# Reading a helical minibinder's interface, one variant at a time

The target is a Knr4/Smi1-like domain-containing protein from Planctomycetia, a class of bacteria. The sequence used here may be only one domain of it.

Target sequence: MSDREDLYRRFVDRFHAGKRSRPAAEAQVETAEAALGVLWPESYRRFALDCGALYTPSLLDLIVERKSGYSDVQQFLTPRQSVTETRRSGLEPAGACLVWATDCMGNLFAFRDLPASPPRLSDAPVWLFDHEENETTVEAASFDAWLARFLDL

The binding site is a mixed surface. Two target helices supply P57, L60, D61 and V64, then R80, Q81, T84, E85 and R88. Strand residues Q74, Q75, T102, D103 and G106 lie among them, with C104 and M105 in a neighboring loop. Further loops bring K19, R22, Y55, T78, H131 and E132. The site therefore offers greasy patches, exposed backbone and charges of both signs, with basic residues prominent.

The binder is a 77-residue helical minibinder. Its helix 2, helix 3 and helix 5 face the target, along with the loop joining helices 2 and 3.

Starting binder sequence: MKLKEKLSFLDRVQIRFVLISMYEEITGSDDSDGFIDELEKKLSKEELVEFIVEVAEKHGLDPDLSDIYRVKKILKK

Both the structures and the outcomes below are a prediction model's view of the interface, not laboratory results. Each variant is compared with the parent, the best design so far, and replaces it only if it is predicted to bind better.

## 1. F17Q

This variant replaced phenylalanine with glutamine at binder position 17, in helix 2. The mutation was predicted to boost binding by a large margin, and the variant became the parent. The binder's F17 had lain against the target's E85, T102, G106 and L108. Q17 kept only the G106 packing, but its side chain gained hydrogen bonds to T102 and to the backbone of D103 and G106. A likely reason is polarity: glutamine can hydrogen-bond with this strand, whereas phenylalanine's side chain cannot.

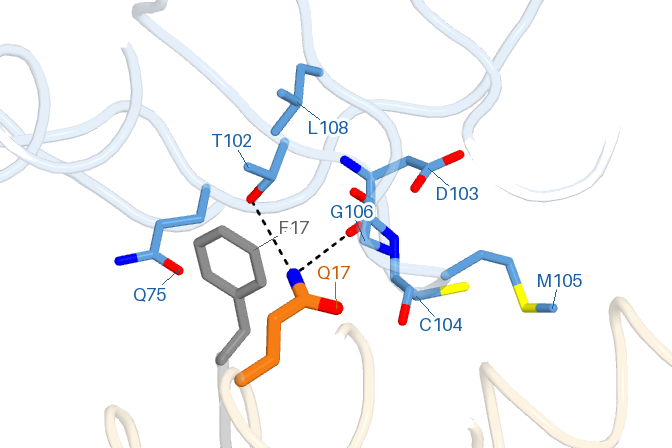
Close-up of F17Q with target residues T102, D103, G106 and L108 among those drawn; the old side chain is gray, the new one orange and the target's residues blue. These views use one predicted model apiece and draw its polar contacts as dashes; the text counts only contacts that most of the models share.

## 2. D67N and R70K

Two mutations in the binder's helix 5 came together here: D67N removed a negative charge, and R70K exchanged one basic residue for another. Together they were predicted to improve binding plainly, and both were carried forward. N67 kept D67's packing on the target's L60 and C104 and its hydrogen bond to Q74, while adding one to the backbone of P57. K70 kept the salt bridge to D61 but traded packing on V64 for packing on L60. The extra hydrogen bond may have helped, though the pair leaves the credit unassigned.

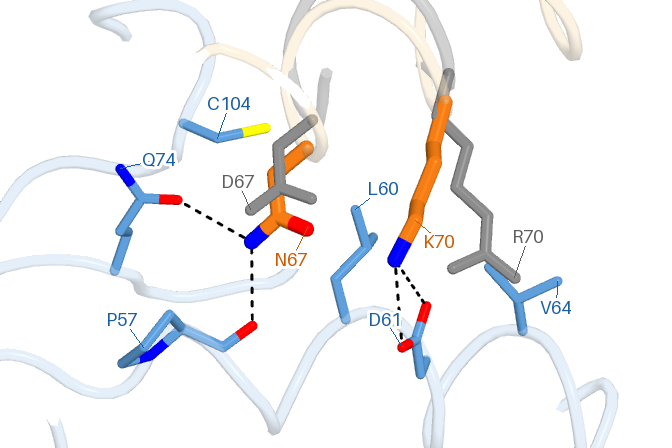
Close-up of D67N and R70K, with target residues P57, L60, D61, V64, Q74 and C104.

## 3. E24D and V53I

E24D shortened an acidic side chain near the end of the binder's helix 2, and V53I enlarged a greasy one in helix 4. The predicted effect was a plain gain in binding, so this variant became the parent. E24 had hydrogen-bonded to the target's Y55 and Q81; D24 kept Y55, gave up Q81 and formed a salt bridge with R22. Position 53 had no steady target contact before or after.

Other charges rearranged too. The binder's D30 and D31 lost their salt bridges to the target's R80, while D33 gained one and E25 paired with K19. The new pairing at R22 is a plausible contributor, but the contacts cannot separate it from V53I or these shifts.

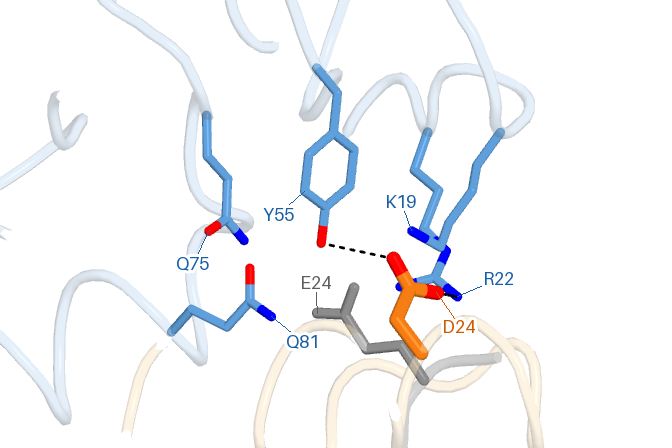
Close-up of E24D, with target residues K19, R22, Y55, Q75 and Q81.

## 4. S21Q and N67W

S21Q lengthened a polar side chain in the binder's helix 2, and N67W placed a large aromatic one in helix 5. The combination was predicted to diminish binding plainly, leaving the parent unchanged. S21 had made only slight contact with the target's K19 and Y55, and Q21 packed against Y55. At position 67, tryptophan lost the hydrogen bonds to Q74 and the P57 backbone as well as the packing on L60. It lay against C104 and M105 instead, while the binder's I68 lost M105 and V71 lost C104. The bulky ring probably disturbed this tightly shared patch, though S21Q was also present.

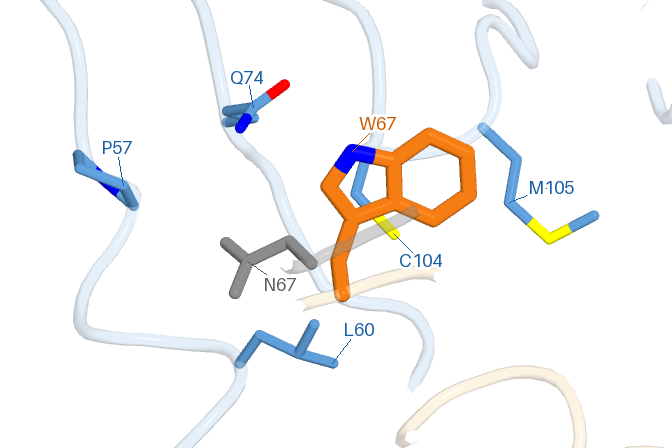
Close-up of N67W, with target residues P57, L60, Q74, C104 and M105.

## 5. S21Q and D24L

This variant paired S21Q with D24L, both in the binder's helix 2; the second replaced an acid with a greasy side chain. Binding was predicted to fall sharply, and the parent stayed in place. Q21 reached a hydrogen bond to the target's Q75. L24, however, lost both the salt bridge to R22 and the hydrogen bond to Y55, keeping only slight contact with R22. Nearby, the binder's D31 took over the salt bridge to R80 from D33, which turned to T84. Leucine has no charge to offer R22, a likely part of the loss, but the two mutations were not separated.

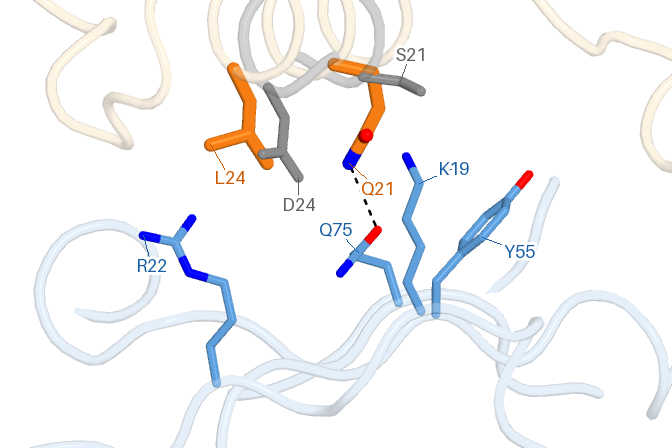
Close-up of D24L and S21Q, with target residues K19, R22, Y55 and Q75.

## 6. D30N and N67L

D30N neutralized an acid in the loop between the binder's helices 2 and 3, while N67L put a greasy side chain in helix 5. The pair was predicted to diminish binding severely, so neither mutation was kept. In the parent, D30 hydrogen-bonded to the target's T78 and packed on T78, R80 and Q81. N67 held Q74 and the P57 backbone while resting on L60 and C104. The model gave no reliable placement for the variant, so its new contacts cannot be read. Leucine cannot make N67's side-chain hydrogen bonds, which may have contributed; the share due to D30N is unknown.

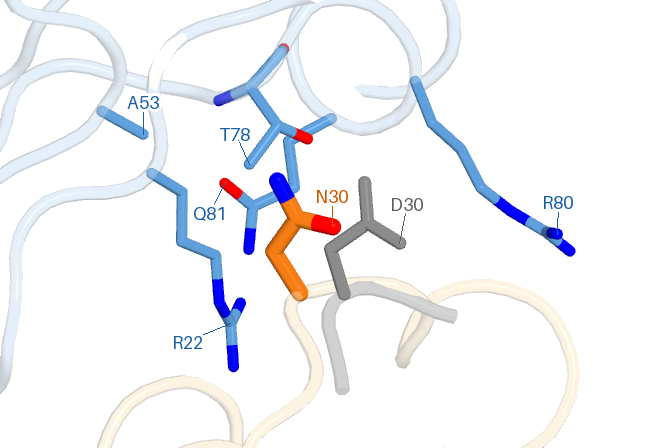
Close-up of D30N, the variant laid onto the earlier design's pose, with target residues R22, A53, T78, R80 and Q81.

## 7. K70E and K72S

Both mutations fell in the binder's helix 5: K70E reversed a charge, and K72S removed one. The variant was predicted to bind far less well, and the parent remained. K70 had formed a salt bridge with the target's D61 and packed on L60; E70 had no steady target contact. K72 had only grazed M105, and S72 lost even that. Elsewhere, the binder's N67 lost its Q74 hydrogen bond and C104 packing, and Q17 lost its G106 packing. An acid facing D61 should be repelled, a likely reason for the loss, although K72S may have added to it.

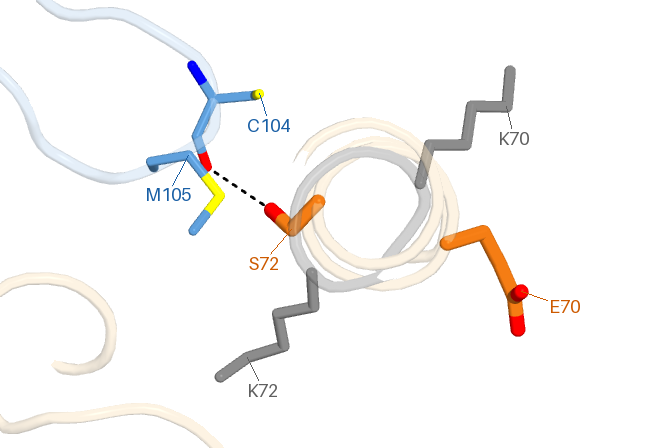
Close-up of K70E and K72S, the old binder laid onto the new pose, with target residues C104 and M105.

## 8. V13I

V13I slightly enlarged a greasy side chain at the start of the binder's helix 2. It was predicted to leave binding about the same, so the parent was retained. Both V13 and I13 packed on the target's G106 and H131. The binder's S21 also gained a hydrogen bond to K19, without a noticeable predicted benefit. The similar size and greasy character of valine and isoleucine fit this near-neutral result.

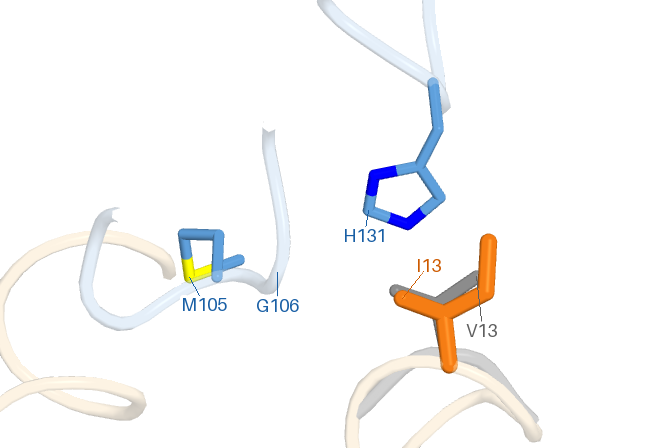
Close-up of V13I, with target residues M105, G106 and H131.

## 9. Q17E and E40L

Q17E gave the binder's helix 2 a negative charge, and E40L took one away from helix 3. Together they were predicted to diminish binding strongly, and the parent was kept. Q17 had hydrogen-bonded to the target's T102 and to the backbone of D103 and G106, with E40 in a salt bridge to R88. No trustworthy placement emerged for the variant, so the fate of these contacts is unknown. Leucine cannot form the charge pair with R88, which may explain part of the drop; the effect of Q17E cannot be isolated.

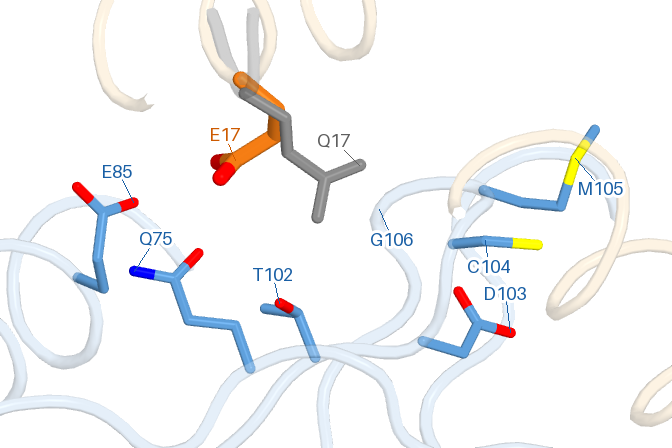
Close-up of Q17E, the variant laid onto the earlier design's pose, with target residues including E85, T102, D103 and G106.

## 10. D24L and E40Q

D24L replaced an acid with a greasy residue in the binder's helix 2, and E40Q neutralized another in helix 3. The result was a large predicted loss of binding, with no change of parent. L24 lost D24's salt bridge to the target's R22 and hydrogen bond to Y55, merely touching K19. Q40 no longer held R88 at all. The binder's Q14 also lost its hydrogen bond to the M105 backbone, and D30 its packing on R80. Losing two negative charges opposite arginines is a reasonable explanation, but their individual costs remain unknown.

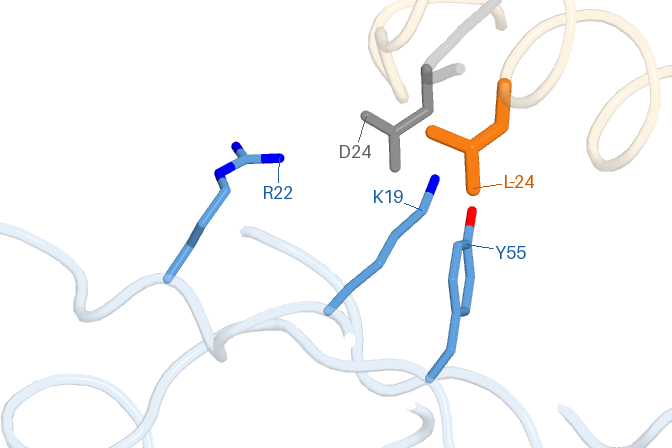
Close-up of D24L, with target residues K19, R22 and Y55.

## 11. D33Q and N67M

D33Q neutralized an acid in the binder's helix 3, and N67M introduced a flexible, greasy side chain in helix 5. This variant was predicted to weaken binding greatly, and the parent carried on. Q33 lost the salt bridge to the target's R80 but kept T84 and gained Q81 and E85, including a hydrogen bond to the backbone of Q81. The binder's D30 and D31 took up R80 instead. M67, by contrast, lost every steady contact N67 had made. The loss of N67's polar contacts is the more visible deficit, though D24 also gave up R22 and D33Q cannot be cleared.

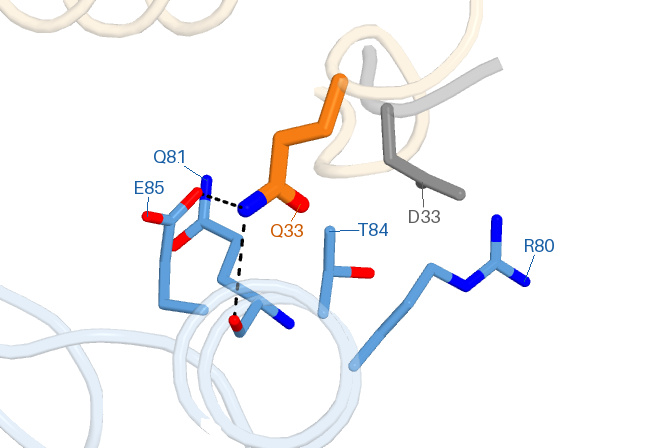
Close-up of D33Q, with target residues R80, Q81, T84 and E85.

## 12. D24Y

D24Y replaced a small acid with a large aromatic residue in the binder's helix 2. On its own, it was predicted to diminish binding drastically, so the parent was unchanged. D24 had bridged to the target's R22 and hydrogen-bonded to Y55. At Y24, the only listed contact was a hydrogen bond from the binder's backbone to R20, and D30 lost its packing on R80. The missing negative charge beside R22 likely mattered, and tyrosine's bulk may have added to the problem.

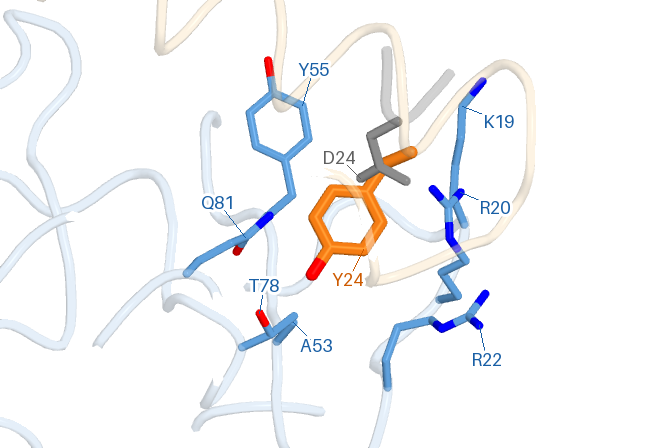
Close-up of D24Y, with target residues including K19, R20, R22, Y55 and Q81.

## 13. V13A and R16I

V13A trimmed a greasy side chain in the binder's helix 2, while R16I replaced a basic one with a greasy one a turn later. The pair was predicted to diminish binding heavily, and the parent stood. V13 had packed on the target's G106 and H131. R16 had formed a salt bridge with E85 and packed on R88, despite the like charge there. The variant had no dependable modelled placement to compare. Isoleucine cannot pair with E85, a probable cost, but the smaller side chain at position 13 may also have mattered.

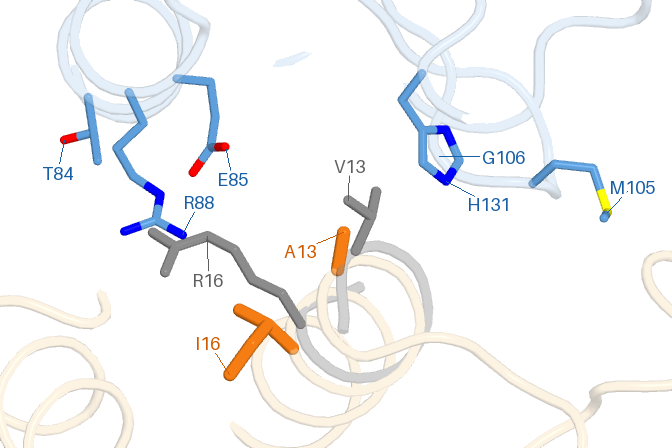
Close-up of R16I and V13A, the variant laid onto the earlier design's pose, with target residues T84, E85, R88, M105, G106 and H131.

## 14. R16A and N67E

R16A cut a basic side chain in the binder's helix 2 down to a methyl group, and N67E added an acid in helix 5. Binding was predicted to drop a long way, and the parent was not replaced. The mutations affected R16's salt bridge to the target's E85 and N67's contacts with P57, L60, Q74 and C104. Again, the model could not place the variant with confidence. Alanine's inability to pair with E85 is one likely factor; how much N67E contributed is unresolved.

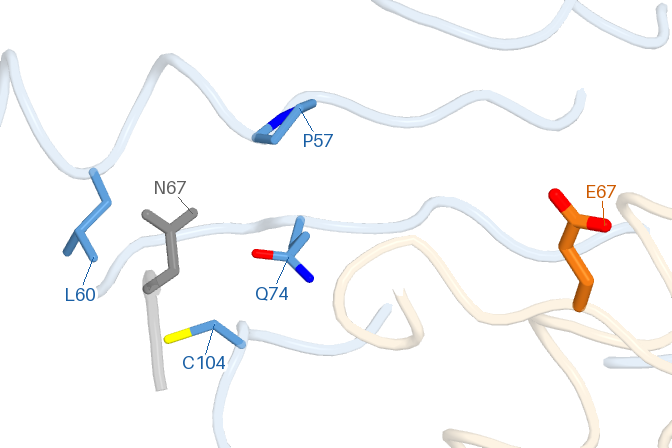
Close-up of N67E, the variant laid onto the earlier design's pose, with target residues P57, L60, Q74 and C104.

## 15. S21E and I68V

S21E added a negative charge to the binder's helix 2, and I68V slightly trimmed a greasy side chain in helix 5. Predicted binding was essentially unchanged, and the parent kept its place. E21 packed on the target's Y55, where S21 had made only slight contact with Y55 and K19. V68 retained I68's packing on M105 and also met C104. Valine's similar greasy character fits the small net effect, although opposing effects from the two mutations cannot be excluded.

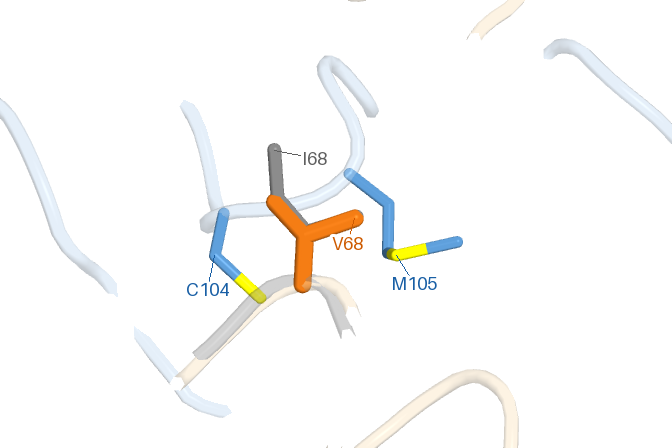
Close-up of I68V, with target residues C104 and M105.

## 16. R16Q and D30I

R16Q neutralized a base in the binder's helix 2, and D30I replaced a loop acid with a greasy side chain. Together they were predicted to diminish binding very substantially, so the parent was preserved. R16 had bridged to the target's E85, while D30 had hydrogen-bonded to T78 and packed on T78, R80 and Q81. The variant's modelled position was too uncertain to show what replaced those contacts. Both mutations removed a charge from a polar part of the interface, a plausible reason for the loss, but their effects cannot be divided.

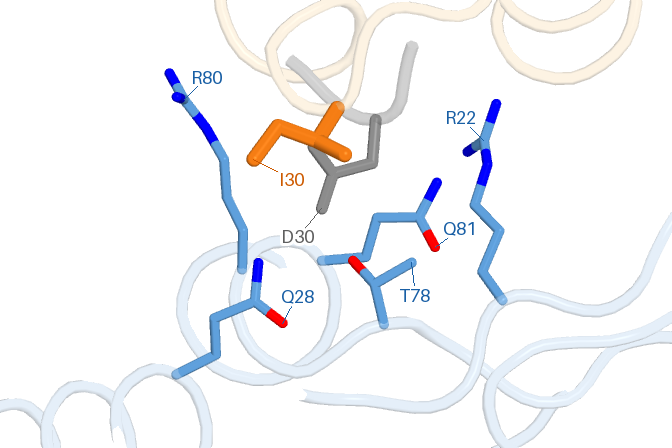
Close-up of D30I, the variant laid onto the earlier design's pose, with target residues R22, Q28, T78, R80 and Q81.

## 17. K70R and V71F

K70R kept a positive charge in the binder's helix 5, and V71F enlarged the greasy side chain beside it. The variant was predicted to diminish binding plainly, and the parent was left as it was. R70 preserved both the salt bridge to the target's D61 and the packing on L60. F71 stayed against C104 and M105 but lost V71's contact with L60. Two gains elsewhere, S21 to K19 and K77 to D130, did not offset the predicted loss. Phenylalanine's bulk may suit this patch poorly, though K70R was not tested alone.

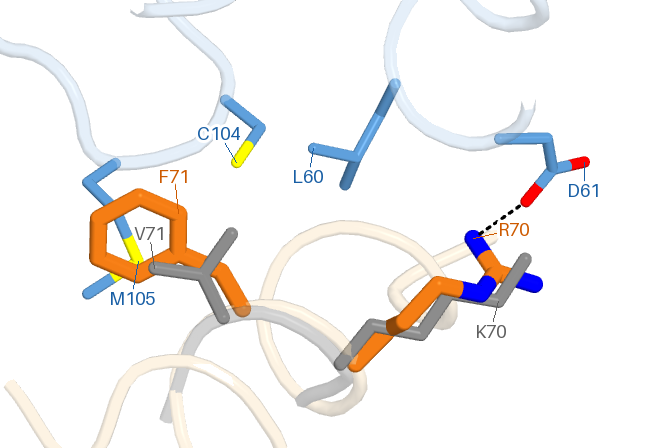
Close-up of V71F and K70R, with target residues L60, D61, C104 and M105.

## 18. D31G and I68S

D31G removed a side chain from the loop between the binder's helices 2 and 3, and I68S made a greasy position in helix 5 polar. Their combined effect was predicted to be a severe loss of binding, so the parent stayed. G31 only brushed the target's R80, on which D31 had packed. S68 exchanged I68's packing on M105 for a hydrogen bond to the C104 backbone. The binder also lost D24's bond to Y55, K70's packing on L60 and I74's packing on V64, while K72 gained a salt bridge with E132. Serine's small, polar side chain probably gave up useful greasy contact, but D31G shares the uncertainty.

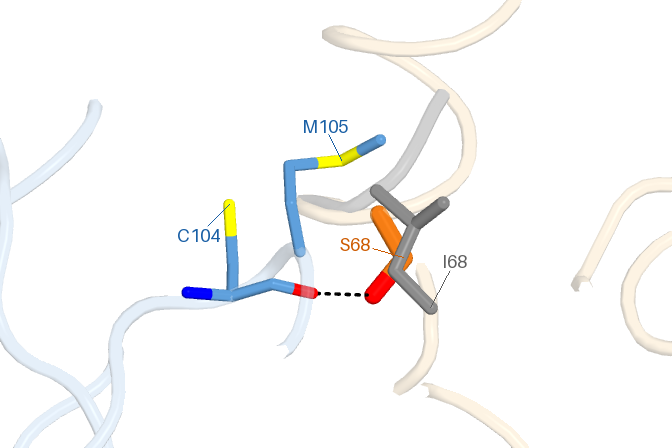
Close-up of I68S, with target residues C104 and M105.

## The final design

The best design overall was the variant from the third trial, carrying F17Q, D67N, R70K, E24D and V53I. It was predicted to bind far better than the starting design, with a confidently modelled interface.

Final binder sequence: MKLKEKLSFLDRVQIRQVLISMYDEITGSDDSDGFIDELEKKLSKEELVEFIIEVAEKHGLDPDLSNIYKVKKILKK

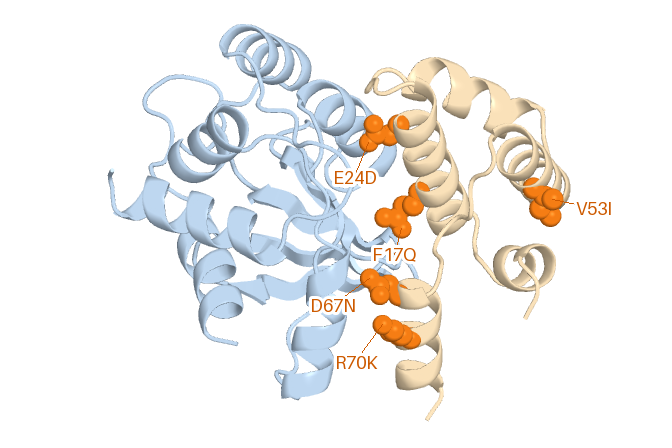
The whole final complex, with the target pale blue, the binder pale orange and the side chains that differ from the start shown as orange spheres.

## What this target wants from a binder

The predictions favor a polar, uncharged side chain at binder position 17. Glutamine was strongly preferred to phenylalanine there, with hydrogen bonds to the target's T102 and nearby backbone. Glutamate appeared only in a poor pair, so its own effect is uncertain.

Position 24 favors a short acid facing the target's R22 and Y55. Tyrosine alone was predicted to be very costly, and leucine fared badly in both of its pairs. Acids at positions 33, 37 and 40 also complement R80 and R88. Position 37 was never varied, and changes at 33 and 40 came only in pairs. In the loop, D30 and D31 are best kept on the same cautious grounds.

Position 16 favors a base opposite the target's E85: alanine, isoleucine and glutamine all appeared in strongly unfavorable variants, though never alone. Position 70 likewise needs a positive charge for D61. Lysine and arginine can both supply it, while a reversed charge looks risky.

Asparagine is the safest choice at position 67, where it combines hydrogen bonds to Q74 and the P57 backbone with packing on L60 and C104. Tryptophan, leucine, methionine and glutamate all appeared in losing pairs.

Modest greasy side chains suit positions 13, 68 and 71, against G106, H131, C104 and M105. Valine and isoleucine look interchangeable at 13, and probably at 68. Shrinking position 13, making 68 polar or enlarging 71 is best avoided, with the caution that each was tested alongside another mutation. Position 21 offers no clear lesson: its added contacts never coincided with a predicted gain.